Engineer: The target is a bacterial 6-O-methylguanine DNA methyltransferase: MSDFFDRVYEVVARIPAGRVTTYGHIAAFLGAKRSARTVGWAMNQAAGTGLPCHRVVNRVGALSGRHAFEGPFVMEERLRSEGIAFKDDGCVDLGRHLWVPT

The starting nanobody, numbered sequentially along its chain, is: QVQLVESGGGLVQAGGSLRLSCAASGSTFSPRLMGWYRQAPGKQRELVAAITRRGAAVYGDFVKGRFTISRGNAKNTVYLQMNSLSVEDTAVYYCAALSYIGGGRNKLYWGQGTQVTVSS

A model of the two together, with the target as the first chain:
Amino acid sequence: MSDFFDRVYEVVARIPAGRVTTYGHIAAFLGAKRSARTVGWAMNQAAGTGLPCHRVVNRVGALSGRHAFEGPFVMEERLRSEGIAFKDDGCVDLGRHLWVPT
Amino acid sequence: QVQLVESGGGLVQAGGSLRLSCAASGSTFSPRLMGWYRQAPGKQRELVAAITRRGAAVYGDFVKGRFTISRGNAKNTVYLQMNSLSVEDTAVYYCAALSYIGGGRNKLYWGQGTQVTVSS
Repeated sequence: MSDFFDRVYEVVARIPAGRVTTYGHIAAFLGAKRSARTVGWAMNQAAGTGLPCHRVVNRVGALSGRHAFEGPFVMEERLRSEGIAFKDDGCVDLGRHLWVPT
Repeated sequence: QVQLVESGGGLVQAGGSLRLSCAASGSTFSPRLMGWYRQAPGKQRELVAAITRRGAAVYGDFVKGRFTISRGNAKNTVYLQMNSLSVEDTAVYYCAALSYIGGGRNKLYWGQGTQVTVSS
């Protein structure tokens, strides 16, 4: 837990506007593919900072982290303002918007 | 308790530059993220720039390349170089830092703010 959060935040800072990534892709990039829930905890801790935590979604593109934001629609509104497309089920269209950290 | 102290604000003519500084009091403070936020009267506080402990930076869309955030050698100091200022940049600028406080938790600390006023 000591430097893992720092590594997560460094990756999150690199996510471009108009793109999203997933908790699992971040965890895998950091060599800790079983740690997606810990990535989620790090996102929860940083949601109010302006770091682009809204650009991190779950493996199917759902906004599972929305509760860390100031209201139930804040995460979605930020993504839509950046041009993110949503499918009819409310998930981000990952085929168009997925960014995988390298 | 940690205190963040901003400096470098003031009055400047449009087109001019300012450099803001923020330092954390206390020798053991090592934030994961530091940043600058601003609030004009009647508006919501908004991100100007933030920088991670490892040096990755993010900027608000309105910055458009005019501002640069950096961290000092001690890692508990952050700077904001502001160039090409316009009257729309007039606001109180706040320093903020996200730091570990134990028990798996982090806390977001805020400074008291420094006024930046841009005259035409």

Every structure and binding outcome here is a prediction, with no measurement behind it.

The first candidate makes two binder swaps, T52K and L108D. T52 in CDR2 rests on target Y9, and L108 in CDR3 on target T49. Is it predicted to out-bind the starting design?

Analyst: No, it is predicted to fall far short, with no reliable bound arrangement. Both swaps put charges at uncharged contacts, which may be costly, but neither can be singled out.

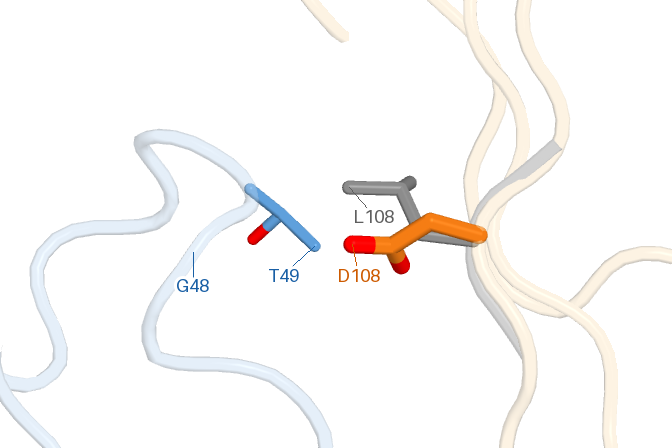
L108D is overlaid on the earlier pose near target G48 and T49, with the old side chain gray, the new one orange and target residues blue. In every panel, a dashed line is a polar contact in that particular model; the description keeps to bonds found in a majority of the models.

Engineer: Binder N106 in CDR3 lies against target Q45, hydrogen bonding to it through both side chain and backbone. Would you expect N106M to destabilise the complex?

Analyst: No, the complex is likely much stabilised, and this becomes the running best. Methionine keeps the backbone bond and packing with Q45 and reaches target F5. Binder R32 loses its contacts with target S2, F5 and Y9, but a flexible nonpolar chain against the F5 ring may more than compensate.

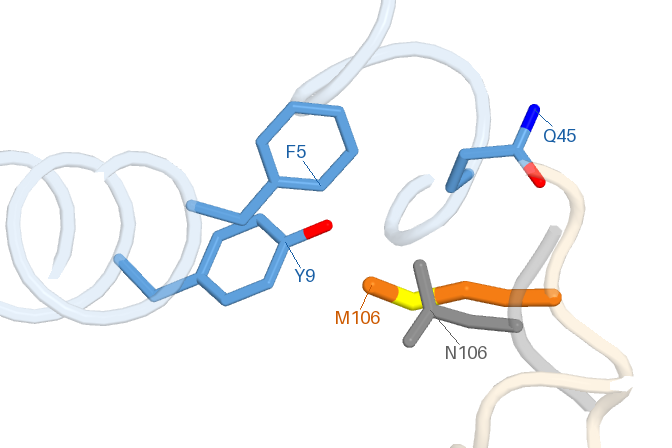
N106M is shown with target F5, Y9 and Q45.

Engineer: Binder A56 in CDR2 touches target E10, while Y100 in CDR3 lies on target S2 and F5. Does A56T with Y100S lose predicted affinity?

Analyst: No, predicted affinity is roughly preserved, though neither swap is kept. Threonine hydrogen bonds to E10 and touches target A13. Serine finds no lasting partner, binder R32 regains its lost contacts, and binder R54 leaves target D6 and R7. Gains and losses may cancel.

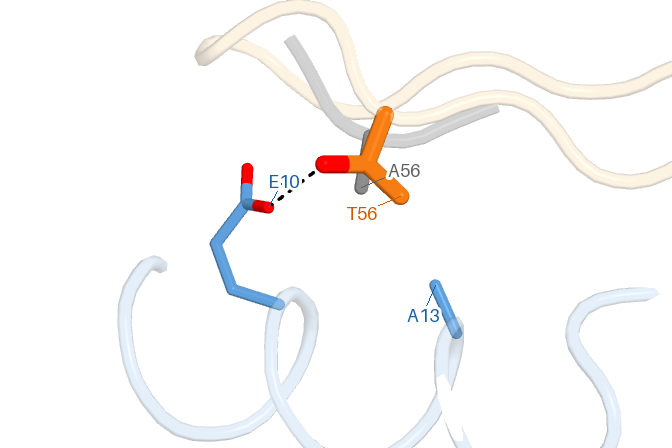
A56T is shown with target E10 and A13.

Engineer: In the running best, binder T52 touches target Y9 and hydrogen bonds to target E10. Can T52A improve predicted binding?

Analyst: No, it falls far short in the prediction, and its placement is uncertain. Alanine lacks both the hydroxyl for that bond and some of the bulk that meets Y9, so either loss could matter.

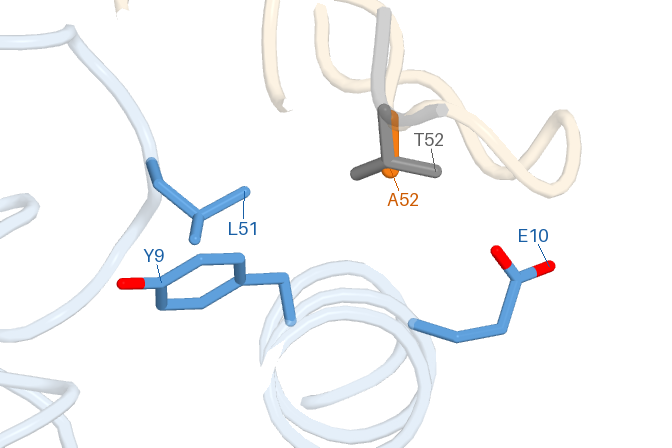
T52A is shown with target Y9, E10 and L51.

Engineer: Binder R54 in CDR2 forms a salt bridge with target D3 and lies along target D6, R7 and E10. Would you expect R54K to destabilise the complex?

Analyst: Yes, it is likely severely destabilised, and no dependable binding mode emerges. Lysine keeps the positive charge, so charge alone seems insufficient. Arginine's broad, flat end may be what suits this stretch of helix.

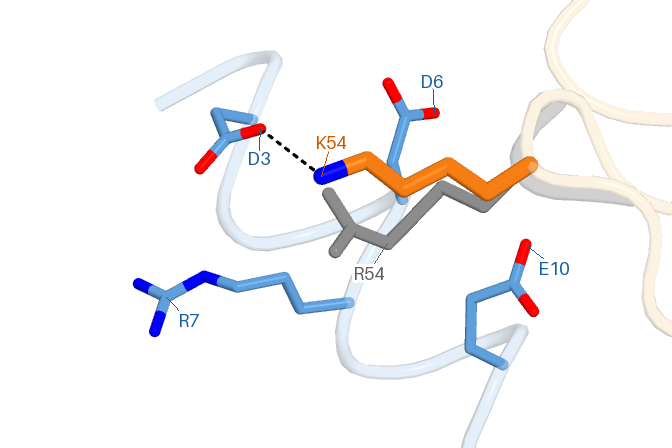
R54K is shown with target D3, D6, R7 and E10.

Engineer: Binder G55 in CDR2 just grazes target E10, while L98 in CDR3 nestles among target Y9, Q45, A46 and T49. Does G55K with L98S cost predicted affinity?

Analyst: Yes, much of the predicted affinity is lost, and the new contacts are unclear. Serine may leave a gap where leucine fits, or lysine may strain a loop that needs glycine's flexibility.

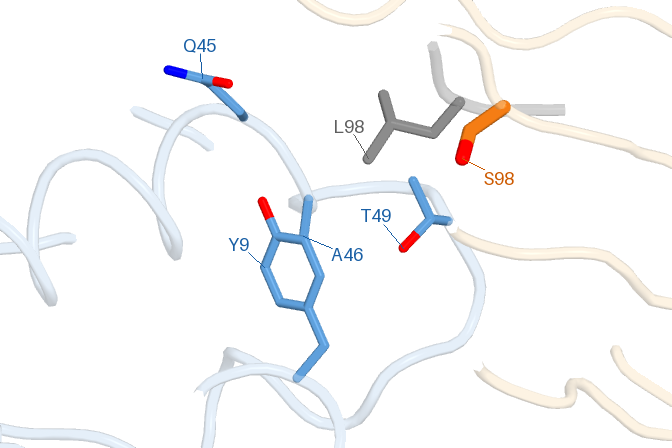
L98S is shown with target Y9, Q45, A46 and T49.

Engineer: In CDR3, the backbone of G104 hydrogen bonds to target W41, and M106 contacts target F5 and Q45. Is G104I with M106T expected to out-bind the running best?

Analyst: No, it is expected to fall well behind, with no convincing fit. Isoleucine could distort the backbone facing W41, and threonine lacks methionine's reach, but their effects cannot be separated.

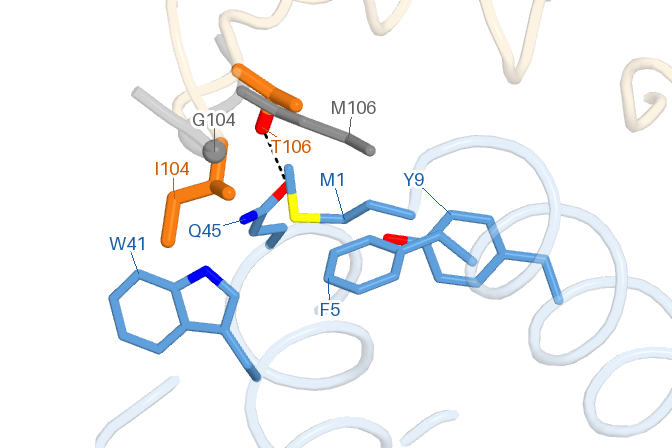
G104I and M106T are shown with target M1, F5, Y9, W41 and Q45.

Engineer: Binder L98 sits among target Y9, Q45, A46 and T49, and binder Y100 covers target S2 and F5. Would you expect L98I with Y100L to destabilise the complex?

Analyst: Yes, it is likely far less stable, and the binder cannot be placed reliably. Both new residues are hydrophobic, so shape may be the problem: isoleucine branches closer to the backbone, and leucine has no ring.

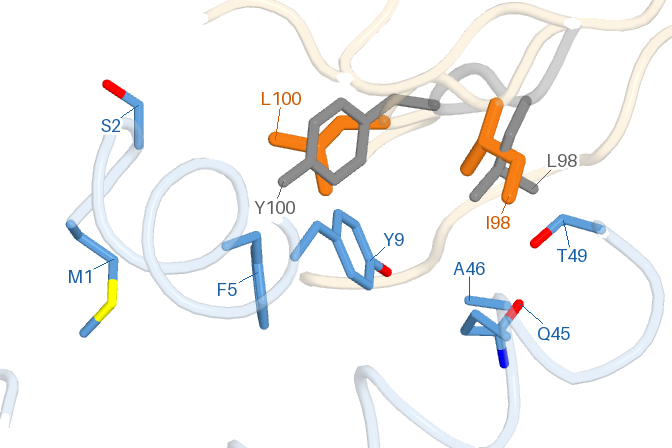
L98I and Y100L are shown with target M1, S2, F5, Y9, Q45, A46 and T49.

Engineer: Binder A56 rests against target E10. Does the A56V variant lose predicted affinity?

Analyst: Yes, predicted affinity drops. Valine still touches E10, and binder T52 now presses against it too, but binder R54 comes off target D6 and R7. The added bulk may disturb the loop without offering the hydrogen bond that threonine does.

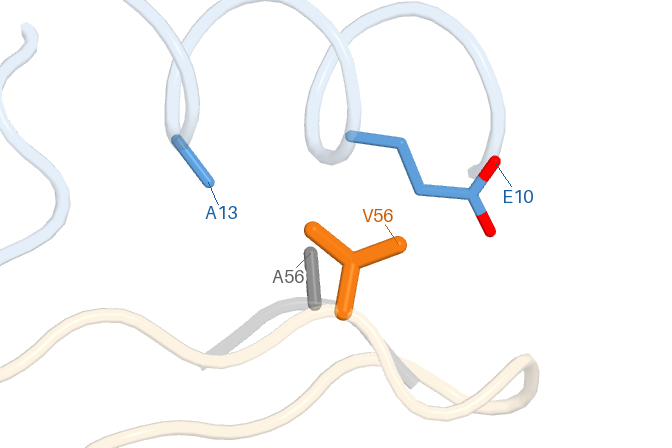
A56V is shown with target E10 and A13.

Engineer: Binder Y100 leans on target S2 and F5. Can Y100I beat the running best in predicted binding?

Analyst: No, it is predicted to fall short. Isoleucine makes no consistent target contact, although binder R32 recovers target S2, F5 and Y9. Losing the ring probably costs packing, a cost that A56T may offset in the earlier Y100S candidate.

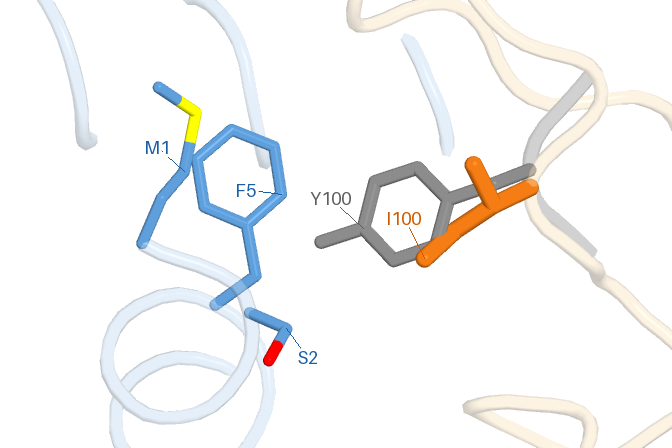
Y100I is shown with target M1, S2 and F5.

Engineer: Binder R54 pairs its charge with target D3 and touches target D6, R7 and E10. Would you expect R54Y to destabilise the complex?

Analyst: No, the complex is likely stabilised, so R54Y joins N106M in the running best. Tyrosine keeps only the packing against D6, so the contacts do not explain the gain. Its ring may stand in for arginine's flat end.

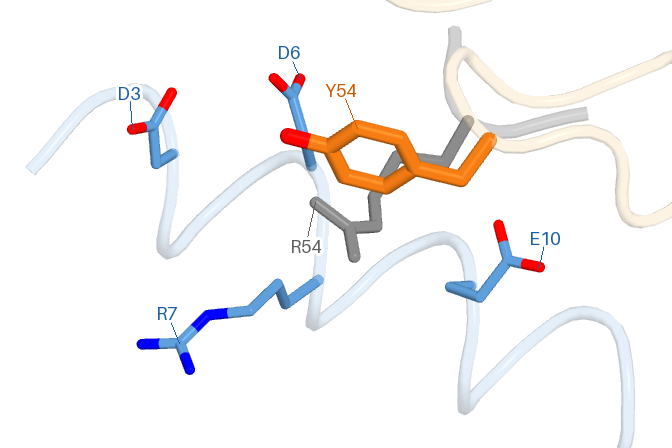
R54Y is shown with target D3, D6, R7 and E10.

Engineer: Binder L33 in CDR1 fits against target loop residues T49 and L51. Does L33Y lose predicted affinity?

Analyst: Yes, the predicted loss is large, and no trustworthy complex forms. Tyrosine may be too bulky or polar for a spot that suits leucine.

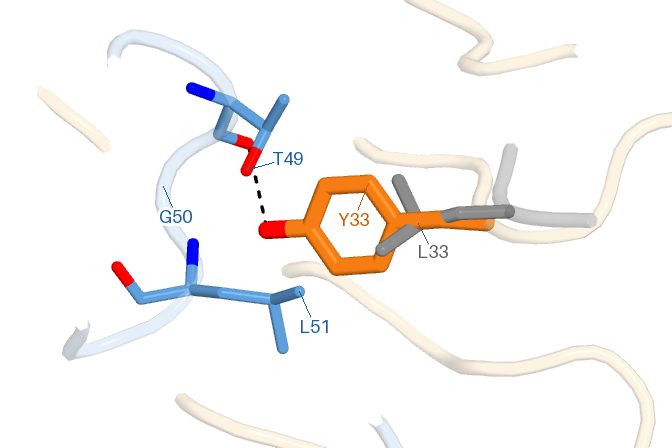
L33Y is shown with target T49, G50 and L51.

Engineer: With binder L33 against target T49 and L51, and binder G55 skimming target E10, is L33G with G55P predicted to out-bind the running best?

Analyst: No, it is predicted to trail badly, with no clear docking position. Glycine removes the side chain that meets the target loop, while proline restricts the CDR2 backbone. Either could be responsible.

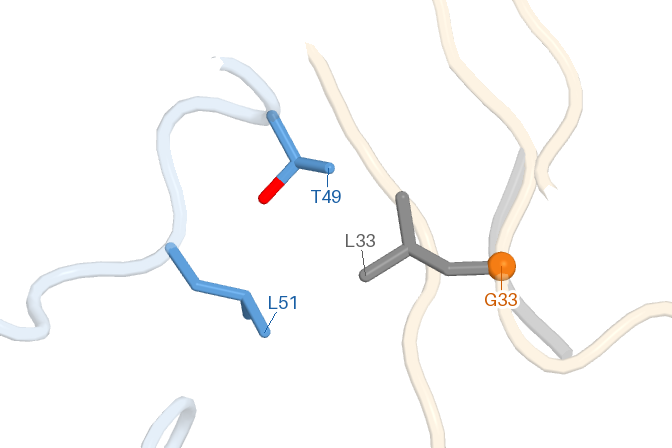
L33G is overlaid on the earlier pose near target T49 and L51.

Engineer: Binder Y54 lies against target D6. Would you expect Y54V to destabilise the complex?

Analyst: Yes, it is likely greatly destabilised, leaving the contacts uncertain. Short, branched valine probably cannot supply the reach and flat surface that tyrosine and arginine share.

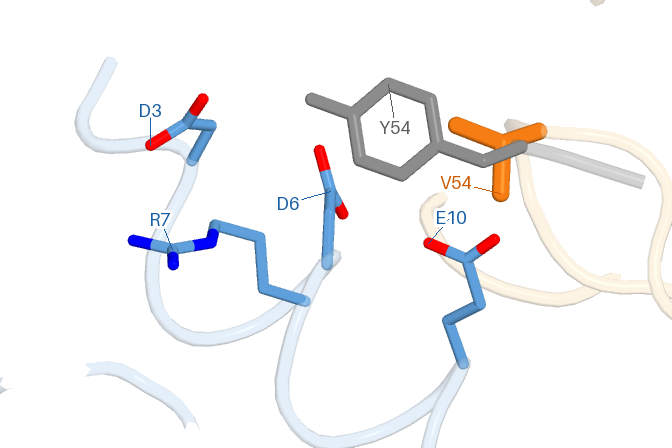
Y54V is shown with target D3, D6, R7 and E10.

Engineer: Binder R32 in CDR1 forms a salt bridge with target D6. Binder M106 now touches target F5, Y9 and Q45, with a backbone bond to Q45. Does R32A with M106N lose predicted affinity?

Analyst: No, it gains predicted affinity, and both swaps enter the running best. Alanine rests on Y9. The restored asparagine hydrogen bonds to Y9 and to Q45's backbone, keeping the existing Q45 contacts. Binder L108 gains target G48, while binder L98 loses Q45. Trimming R32 may let asparagine settle beside Y9, which could explain why methionine is favored with arginine present, but neither swap is isolated in this design.

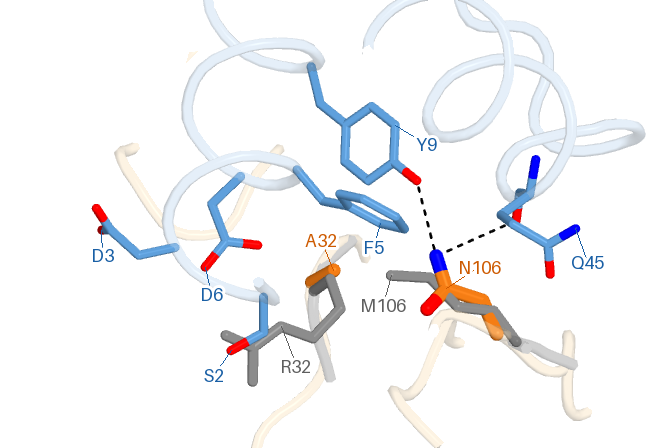
M106N and R32A are shown with target S2, D3, F5, D6, Y9 and Q45.

Engineer: Binder A56 now touches target E10 and bonds to it through its backbone. Can A56R out-bind the running best in the prediction?

Analyst: No, its predicted binding falls far short, with no credible placement. Arginine could in principle pair with glutamate, but this close contact probably leaves too little room.

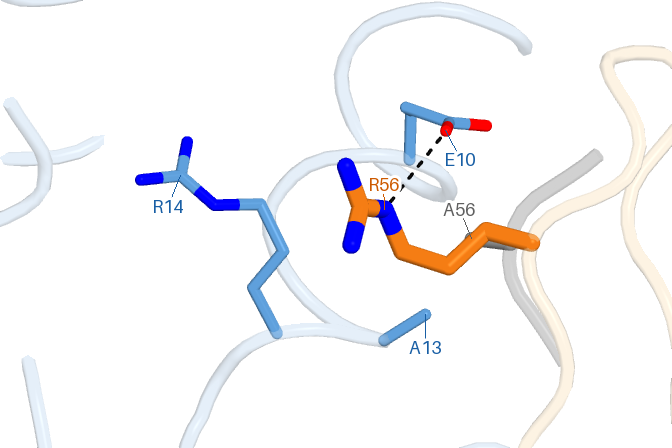
A56R is shown with target E10, A13 and R14.

Engineer: Binder Y54 now hydrogen bonds to target D3 and touches target D6 and E10, while binder N106 bonds to target Y9 and Q45. Would you expect Y54S with N106D to destabilise the complex?

Analyst: Yes, it is likely much destabilised, and no bound arrangement is well supported. Serine gives up the ring, and aspartate replaces a hydrogen bond donor with a negative charge near an acidic helix. Either or both may be to blame.

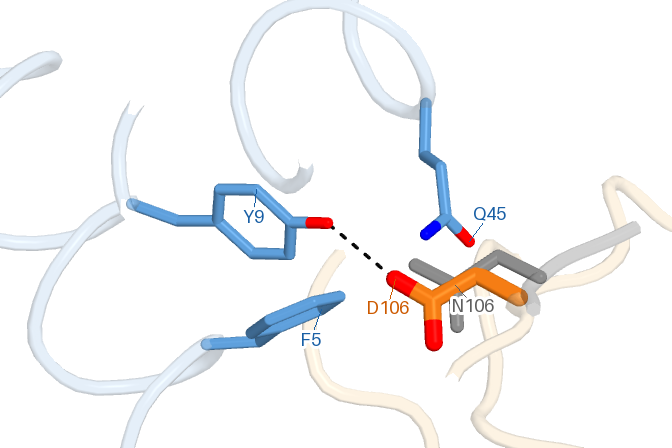
N106D is shown with target F5, Y9 and Q45.

Engineer: Which design is best overall?

Analyst: The one carrying R32A and R54Y, with position 106 back at asparagine. It is predicted to bind far better than the start: QVQLVESGGGLVQAGGSLRLSCAASGSTFSPALMGWYRQAPGKQRELVAAITRYGAAVYGDFVKGRFTISRGNAKNTVYLQMNSLSVEDTAVYYCAALSYIGGGRNKLYWGQGTQVTVSS

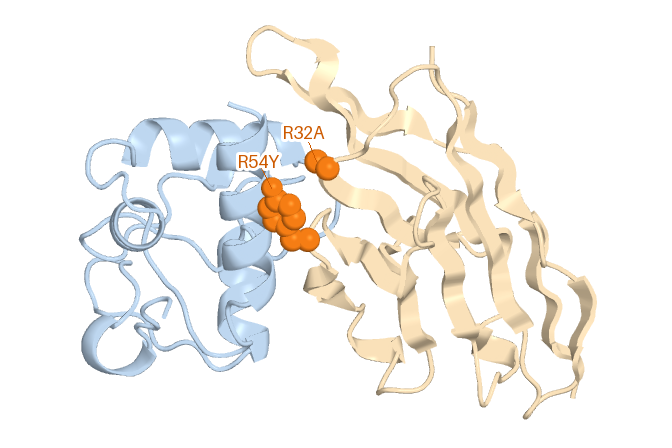
The final complex shows the target in pale blue and the binder in pale orange, with the R32A and R54Y side chains as orange spheres.

Engineer: What does this target want from a binder?

Analyst: Along the target helix bearing D3, D6 and E10, the predictions favor a large, flat side chain at binder position 54, preferably tyrosine, with a hydrogen-bonding threonine at 52 and a small residue at 56. Binder R53 supplies a salt bridge to target D6, and binder V58 meets target A13.

Around target Y9 and Q45, they favor binder A32 paired with N106, or methionine at 106 when R32 remains. They also favor leucines at binder 33 and 98 against the target's T49 loop, which framework Y37 and L47 help hold, and tyrosine at 100 near target S2. The backbone of binder G104 bonds to target W41.

They argue against lysine or valine at binder 54, alanine at 52, valine or arginine at 56, tyrosine at 33 and isoleucine at 100. Replacing binder G55, L98, G104 or L108 also looks risky, though that evidence comes only from paired swaps. Even at this acidic surface, the predictions seem to favor close fit and well-placed hydrogen bonds over added positive charge.